# A helical minibinder on the sheet of a DUF2007 domain

The target is a DUF2007 domain-containing protein from Planctomycetia: MRVDICSREDMETQALLLQALAEIGAIPDQGAILDLPLGQGLHRFIAPDGMLTVFADAWGVDLEGPDDLVQRVQMAMAKA

The starting design is a minibinder of 79 residues: QSVEGAAERFENLAEEVLAERGNFSASEIFNILSDAQEEVHDLFVRELEAEGDPLMAEKGAELKSRLRSIHRRVMEIVQ

In silico complex, binder last:
Amino acid sequence: MRVDICSREDMETQALLLQALAEIGAIPDQGAILDLPLGQGLHRFIAPDGMLTVFADAWGVDLEGPDDLVQRVQMAMAKA
Amino acid sequence: QSVEGAAERFENLAEEVLAERGNFSASEIFNILSDAQEEVHDLFVRELEAEGDPLMAEKGAELKSRLRSIHRRVMEIVQ
Repeated sequence: MRVDICSREDMETQALLLQALAEIGAIPDQGAILDLPLGQGLHRFIAPDGMLTVFADAWGVDLEGPDDLVQRVQMAMAKA
Repeated sequence: QSVEGAAERFENLAEEVLAERGNFSASEIFNILSDAQEEVHDLFVRELEAEGDPLMAEKGAELKSRLRSIHRRVMEIVQ
């Protein structure tokens, strides 16, 4: 499942995304340090039950992964 | 100079950096492709502002999907 999250300039929504990833136990792969705004690139997050990727480019920020993981992130973002 | 020309250059560049990925770090490959994709985006925005055509919005969505898929795939290989 792949969903558009926000524009590249929307630091508030990017912060909600990172908080939601942390809340569900998804941590940056290989100990990467992430700042806002997210640098352009593919950002991998490892959760106990799968992997999520956040891709940031000129067109925006998206989230991809197993359907249940993506839905959990979206629910966590909505609660904030 | 055109959106289509810039998109073709991005696609060719993606093939070139994959063919020579042993000569570049993942960060270098990302930056090379990021700069090329920003050129496409900037040209698309200029054409959209000039034309304002509903077909441009659909073209933009198709272009975004295609180029992002290519860039993501390259980064999945090299990271």

The site lies across the target's β-strands and adjoining loops. It includes the acidic target residues D4, D57, D62 and E64, the basic R2 and R44, the polar Q40 and T53, and the largely nonpolar L42, F55 and W59. All structures and binding effects described here are computed, and none is measured.

Each trial mutates the working design, the best binder so far. Residues belong to the binder unless assigned to the target.

## Helix 2 and the preceding loop

Trial 1 combines S34A and R46A, and the prediction, in summary, is an improvement. The starting design has no reliable placement on the target, whereas this variant settles with A34 grazing target Q40 and A46 making no lasting contact. Alanine favors helices and may steady helix 2, but neither mutation can be credited alone. Both are carried forward.

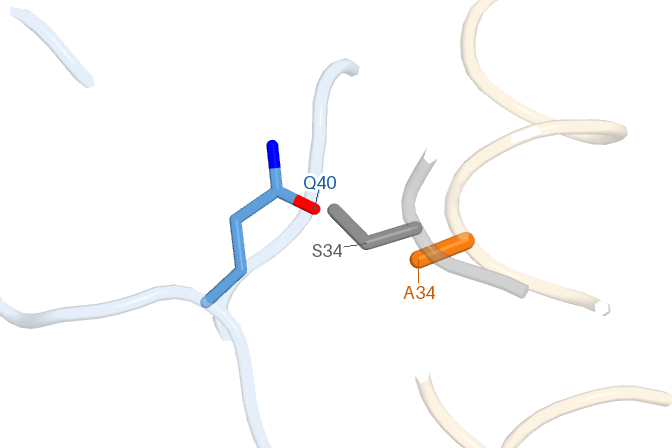
S34A beside target Q40, with the old side chain in gray, the new one in orange and the target in blue. Each close-up shows one of several predicted models, with close polar atoms joined by dashes; some don't hold up in repeat predictions, and the text doesn't count them.

Trial 2 makes F24Y, and the bottom line is that predicted binding is about the same. Neither ring keeps in contact with the target from this loop, so the added hydroxyl presumably finds no partner there. The working design keeps F24.

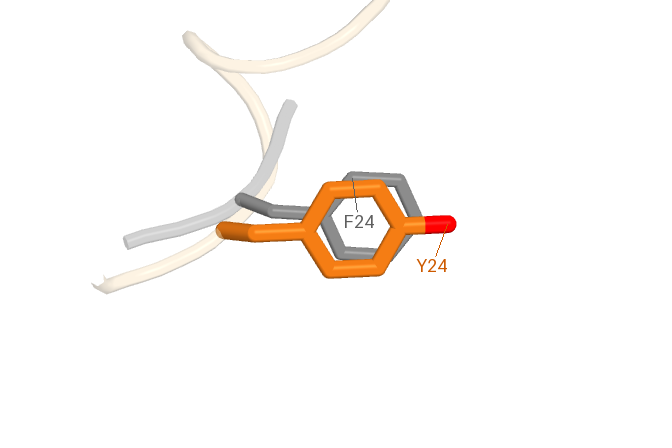
F24Y, with no target residue close enough to draw.

## Along helix 3

Trial 3 introduces R68E, which is predicted to impair binding. R68 forms salt bridges with target D4, D57 and D62 and rests against target F55 and D62. With glutamate, no dependable binding mode emerges. The likely cause is that a negative charge now faces the carboxylates that arginine complemented. R68 stays.

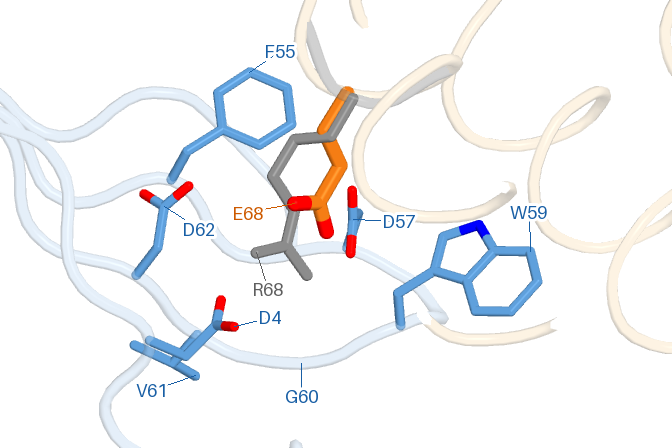
R68E laid onto the earlier design's pose, among target D4, F55, D57, W59 and D62.

Trial 4 pairs E38Q with M75R, and owing to this pair the modelled complex weakens. Beforehand, E38 in helix 2 lies against target A58, and M75 in helix 3 brushes target L42, R44 and F55. The variant cannot be placed with confidence. An arginine near target R44 might be repelled, but the mutations are not separated, and both are dropped.

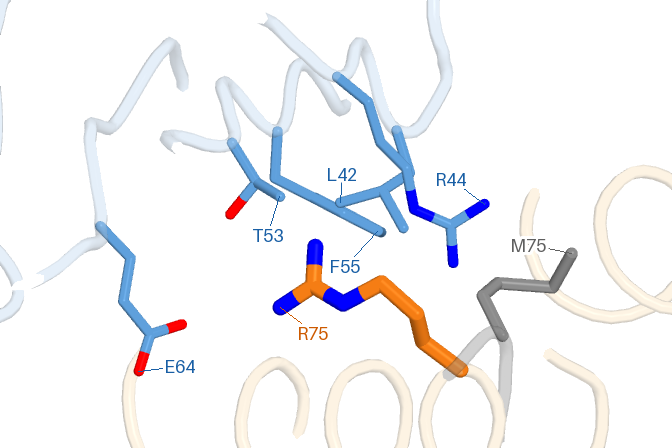
M75R laid onto the earlier design's pose, near target L42, R44, T53, F55 and E64.

Trial 5 sets K59L against the working design, and the variant is predicted to bind tighter. Neither residue holds a target contact. Elsewhere, R68 gains packing against target D57 and W59, and the E76 backbone gains a hydrogen bond to target R44. Meanwhile E38 leaves target A58, L63 leaves target W59, and K64 loses its salt bridge to target D4. Leucine may act indirectly, by adjusting how helix 3 sits. K59L is kept.

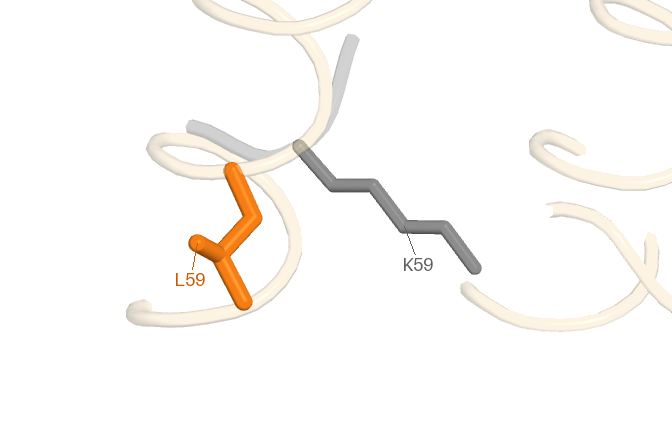
K59L, with no target residue near enough to show.

## Around target W59 and R2

Trial 6 evaluates Q37V, and this binder is expected to bind far more weakly than the working design. Q37, in helix 2, hydrogen-bonds to target W59. Short, nonpolar valine cannot replace that bond, which may explain why the binder loses its defined position. The mutation is discarded.

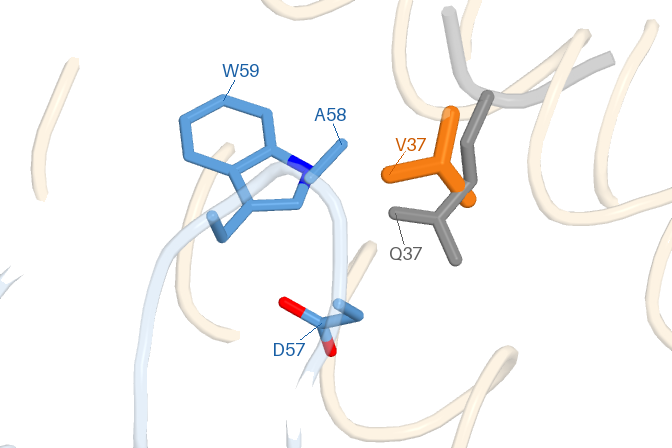
Q37V beside target D57, A58 and W59.

Trial 7 makes Q37W, and the prediction amounts to a large setback. Again a hydrogen-bonded glutamine gives way to an uncertain placement. Since a small and a large hydrophobic residue both fare badly, the position appears to need a flexible side chain with a polar tip. Q37 is retained.

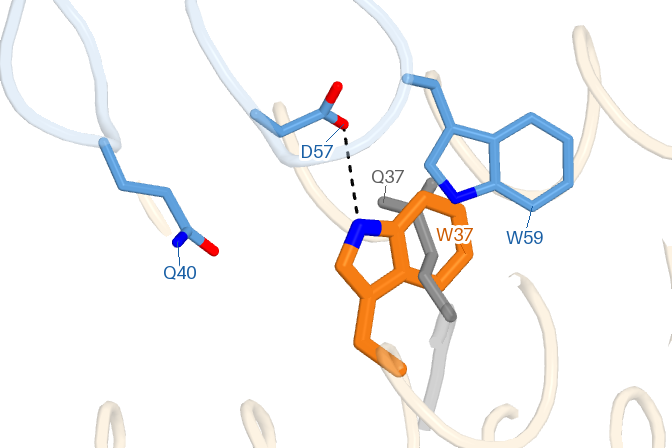
Q37W beside target Q40, D57 and W59.

Trial 8 puts S69E in helix 3, and the upshot is poorer predicted binding. Serine's hydrogen bond to target R2 becomes a salt bridge, and the E38, L63 and K64 contacts lost in trial 5 return. However, R72 loses its packing against target L42 and its hydrogen bond to target T53, and the E76 backbone releases target R44. These losses seem to outweigh the new ion pair, and S69 stays.

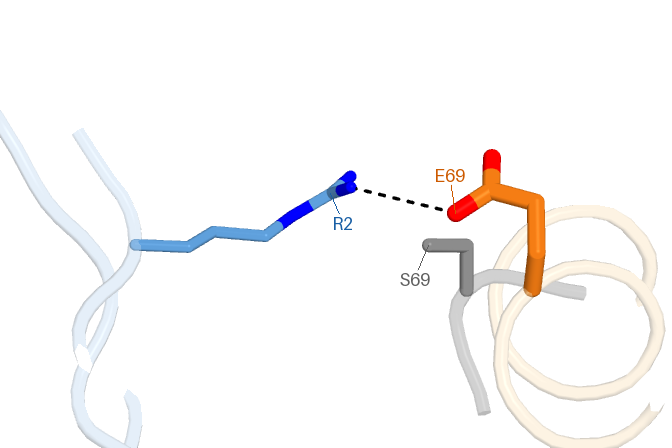
S69E next to target R2.

## Helix 1 and the surroundings of target D57

Trial 9 introduces V3I, which is predicted to improve binding greatly. Neither valine nor isoleucine steadily touches the target from helix 1, so the contacts do not explain the gain. Better packing within the binder is one possibility. V3I joins the working design.

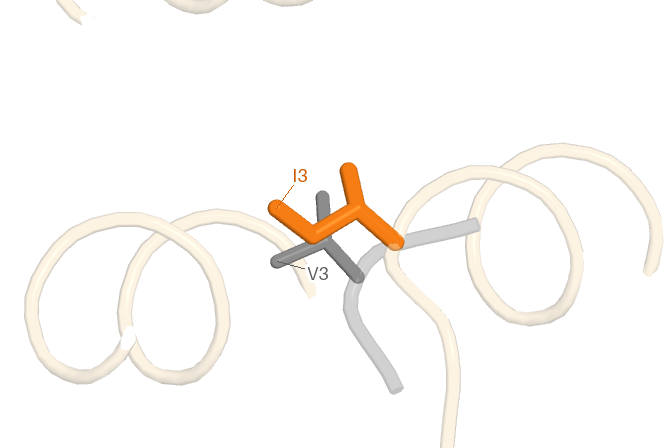
V3I, with the old binder laid onto the new pose and no target residue in range.

Trial 10 combines Q37K and A57L, and with them the modelled complex strengthens. Where glutamine hydrogen-bonded to target W59, lysine lies against that residue and forms a salt bridge with target D57. Its hydrocarbon stem and charged tip plausibly suit an aromatic ring beside an acid. In addition, E38 gains a hydrogen bond to target W59, L67 meets the same tryptophan, and R68 meets target G60. Binder position 57 has no lasting target contact before or after, although an indirect contribution cannot be excluded. Both mutations are kept.

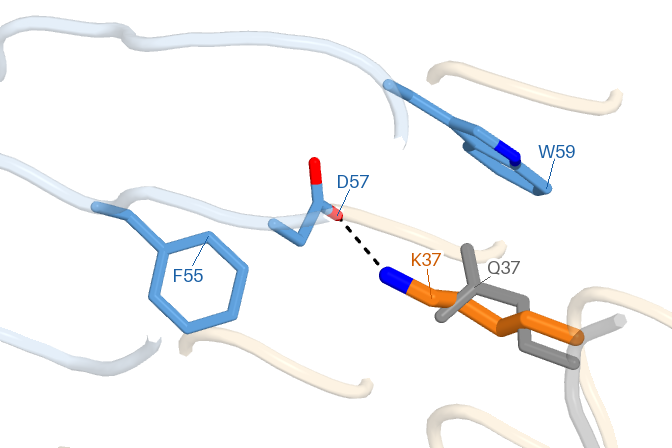
Q37K with target F55, D57 and W59.

Trial 11 tries R68E on the updated working design, and the variant is predicted to bind much more weakly. Arginine bridges to target D4 and D57 and hydrogen-bonds to the backbone of target F55 and G60. In a shifted pose, glutamate pairs with target R2 and touches target W59, but lies near the like charges of target D57 and D62. As in trial 3, charge reversal appears incompatible with this acidic patch. R68 remains.

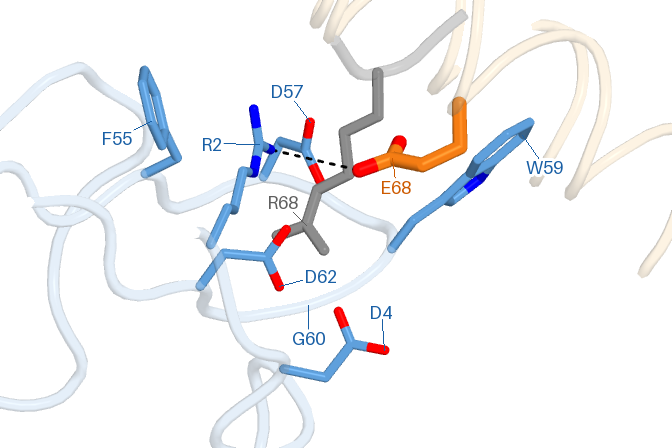
R68E among target R2, D4, F55, D57, W59, G60 and D62.

Trial 12 evaluates E8R with A50R, and this binder's computed binding is far weaker than the working design's. Neither position, in helices 1 and 2 respectively, engages the target before or after. Yet E38 loses its bond to target W59, R68 loses its bond to the target F55 backbone, and R72 approaches the like charge of target R2. The added positive charge may disturb the binder indirectly. Neither mutation is kept.

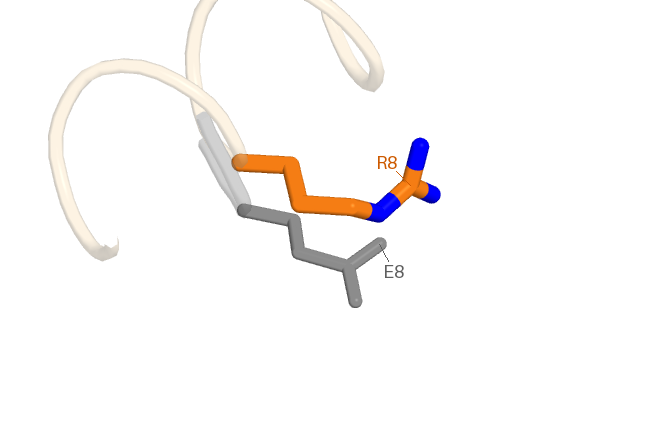
E8R, with the old binder laid onto the new pose and no target residue close enough to draw.

## The aromatic surface of target F55 and W59

Trial 13 pairs G22E with H71E, and in sum the predicted change is neutral. Position 22 stays out of contact. H71 rests against target F55, whereas E71 forms a salt bridge with target R2 while lying near the like charge of target D57. The binder shifts, bringing F30 to target A56 and N31 and A34 to target Q40, and breaking the E38 and R68 hydrogen bonds also lost in trial 12. Gains and losses may roughly cancel, and the working design is unchanged.

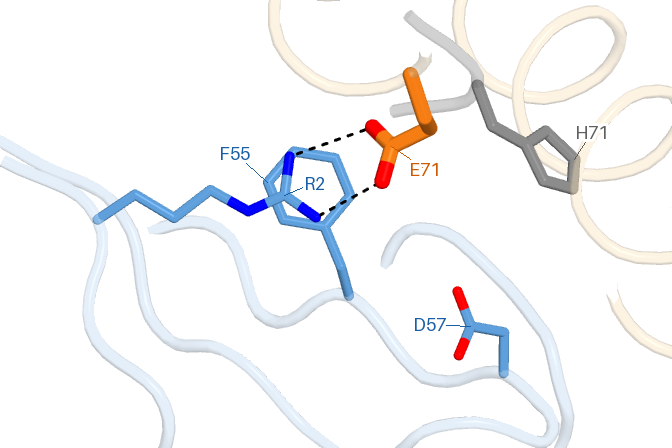
H71E with target R2, F55 and D57.

Trial 14 combines A7V and F44Y, and the net result is much poorer predicted binding. Position 7 has no steady target contact, while Y44, unlike F44, just reaches target W59. F30 moves from target Q40 to target L42 and A56, and the same E38 and R68 bonds break. A similar shift is tolerated in trial 13, so these contacts do not fully explain the penalty. Both mutations are dropped.

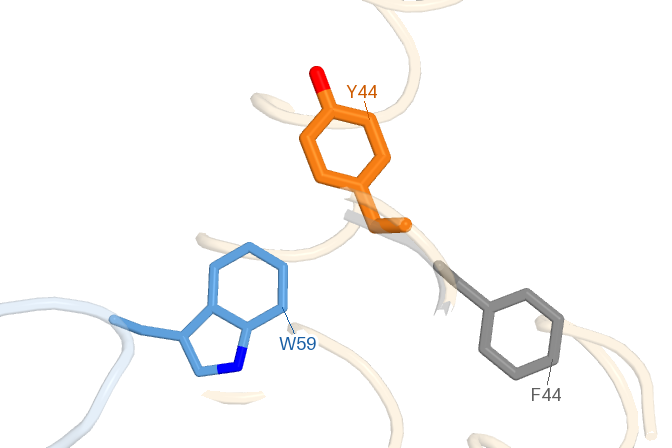
F44Y near target W59, with the old binder laid onto the new pose.

Trial 15 introduces K37I, which is expected to impair binding severely. Lysine's salt bridge to target D57 and its packing against target W59 give way to no reliable pose. Isoleucine thus behaves like valine and tryptophan, suggesting that hydrophobic surface cannot replace a long side chain with a polar end. K37 stays.

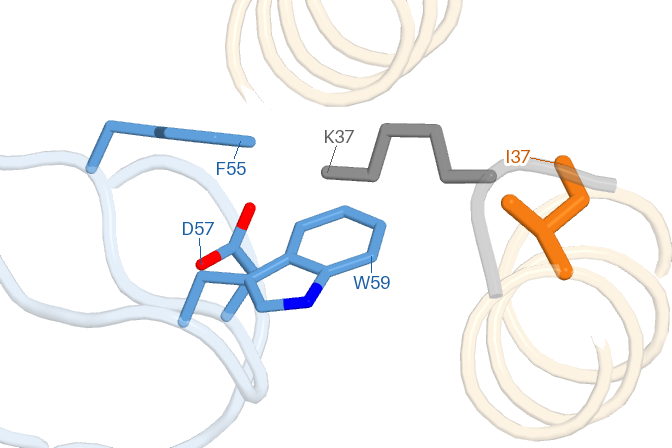
K37I beside target F55, D57 and W59.

Trial 16 makes F44Y alone, and owing to it the modelled complex weakens. Neither ring holds a target contact here, yet the binder shifts much as in trial 14. The hydroxyl may disturb packing between the binder's helices, and the larger loss in trial 14 suggests that A7V adds a cost there. F44 is retained.

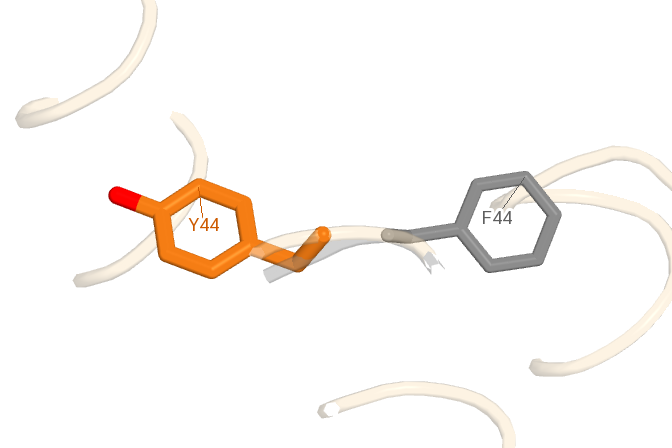
F44Y, with the old binder laid onto the new pose and no target residue near enough to show.

## Charged positions on helices 2 and 3

Trial 17 compares E38W plus R72D with the working design, and the variant is predicted to bind far more weakly. W38 gives up glutamate's hydrogen bond to target W59, instead lying against target R8 and A58 and bonding to target Q40. R72 had spanned target L42, T53 and F55, with salt bridges to target D62 and E64. In the shifted pose, D72 pairs with target R2 but sits near the like charge of target D62. Losing the arginine's network is plausibly costly, though either mutation could contribute. Both are discarded.

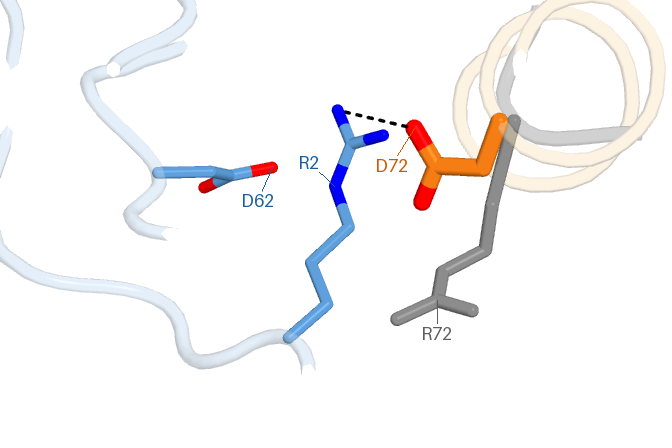
R72D near target R2 and D62, with the old binder laid onto the new pose.

Trial 18 evaluates E38V, and this binder is expected to bind much less strongly than the working design. Valine cannot hydrogen-bond to target W59 and only skims target Q40 and A58. The binder moves, and R68 loses its packing and backbone bond with target F55. Glutamate may help hold helix 2 in register, and β-branched valine also suits a helix less well. E38 stays.

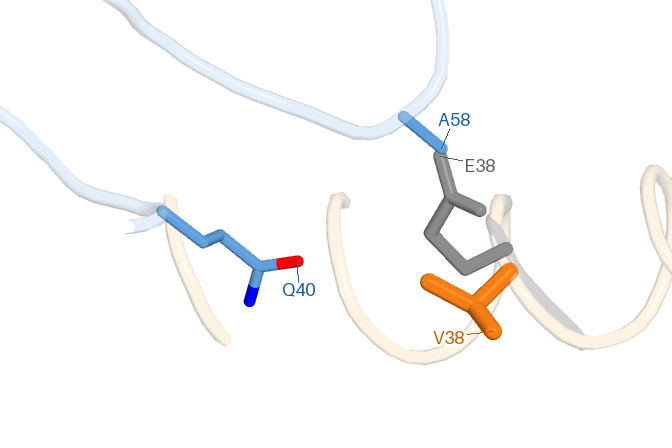
E38V near target Q40 and A58, with the old binder laid onto the new pose.

Trial 19 pairs E62R with H71E, and the prediction adds up to a neutral change. Binder position 62 makes no lasting target contact in either form. Position 71 again trades packing against target F55 for a salt bridge with target R2, close to the like charge of target D57, and the pose shifts. The resemblance to trial 13 suggests an even exchange, although H71E is not tested alone. Neither mutation is adopted.

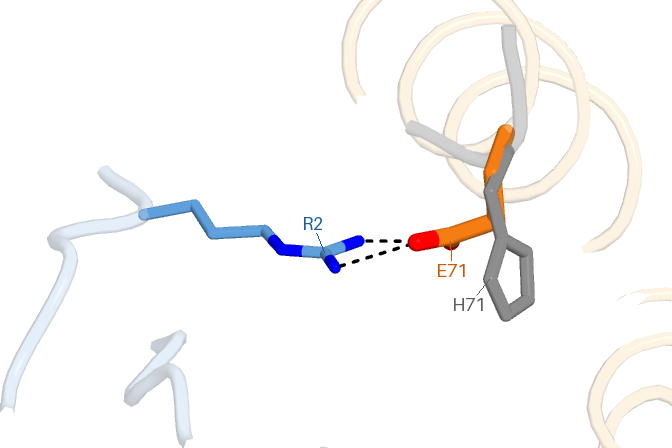
H71E next to target R2, with the old binder laid onto the new pose.

## The whole interface

The best design comes from trial 10 and carries V3I, S34A, Q37K, R46A, A57L and K59L. It has a confidently modelled interface and is predicted to bind far better than the start.

Its sequence is: QSIEGAAERFENLAEEVLAERGNFSASEIFNILADAKEEVHDLFVAELEAEGDPLMLELGAELKSRLRSIHRRVMEIVQ

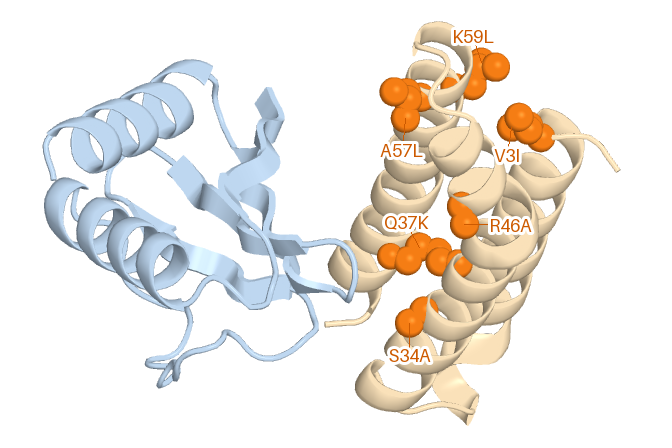
The final complex, with the target in pale blue, the binder in pale orange and the side chains that differ from the start as orange spheres.

The predictions favor arginines on helix 3 facing the target's acidic strands. R68 pairs with target D4 and D57, R72 pairs with target D62 and E64, and both also hydrogen-bond to the target backbone. On helix 2, they favor a long, polar-tipped residue at 37, with lysine in the best design, and a hydrogen-bonding glutamate at 38.

Packing surrounds these polar contacts. F30, H71 and M75 cover target F55, while K37, H41, K64 and L67 gather around target W59. E76 and Q79 rest against target L42 and bond through their backbones to target R44. Away from the interface, isoleucine at 3 and leucine at 59 are favored.

The predictions argue against acidic residues at 68 and 69, and probably at 72, even when they gain a salt bridge to target R2. They also disfavor hydrophobic replacements at 37, valine at 38 and tyrosine at 44. On this surface, a new contact appears worthwhile only if it outweighs the contacts it displaces.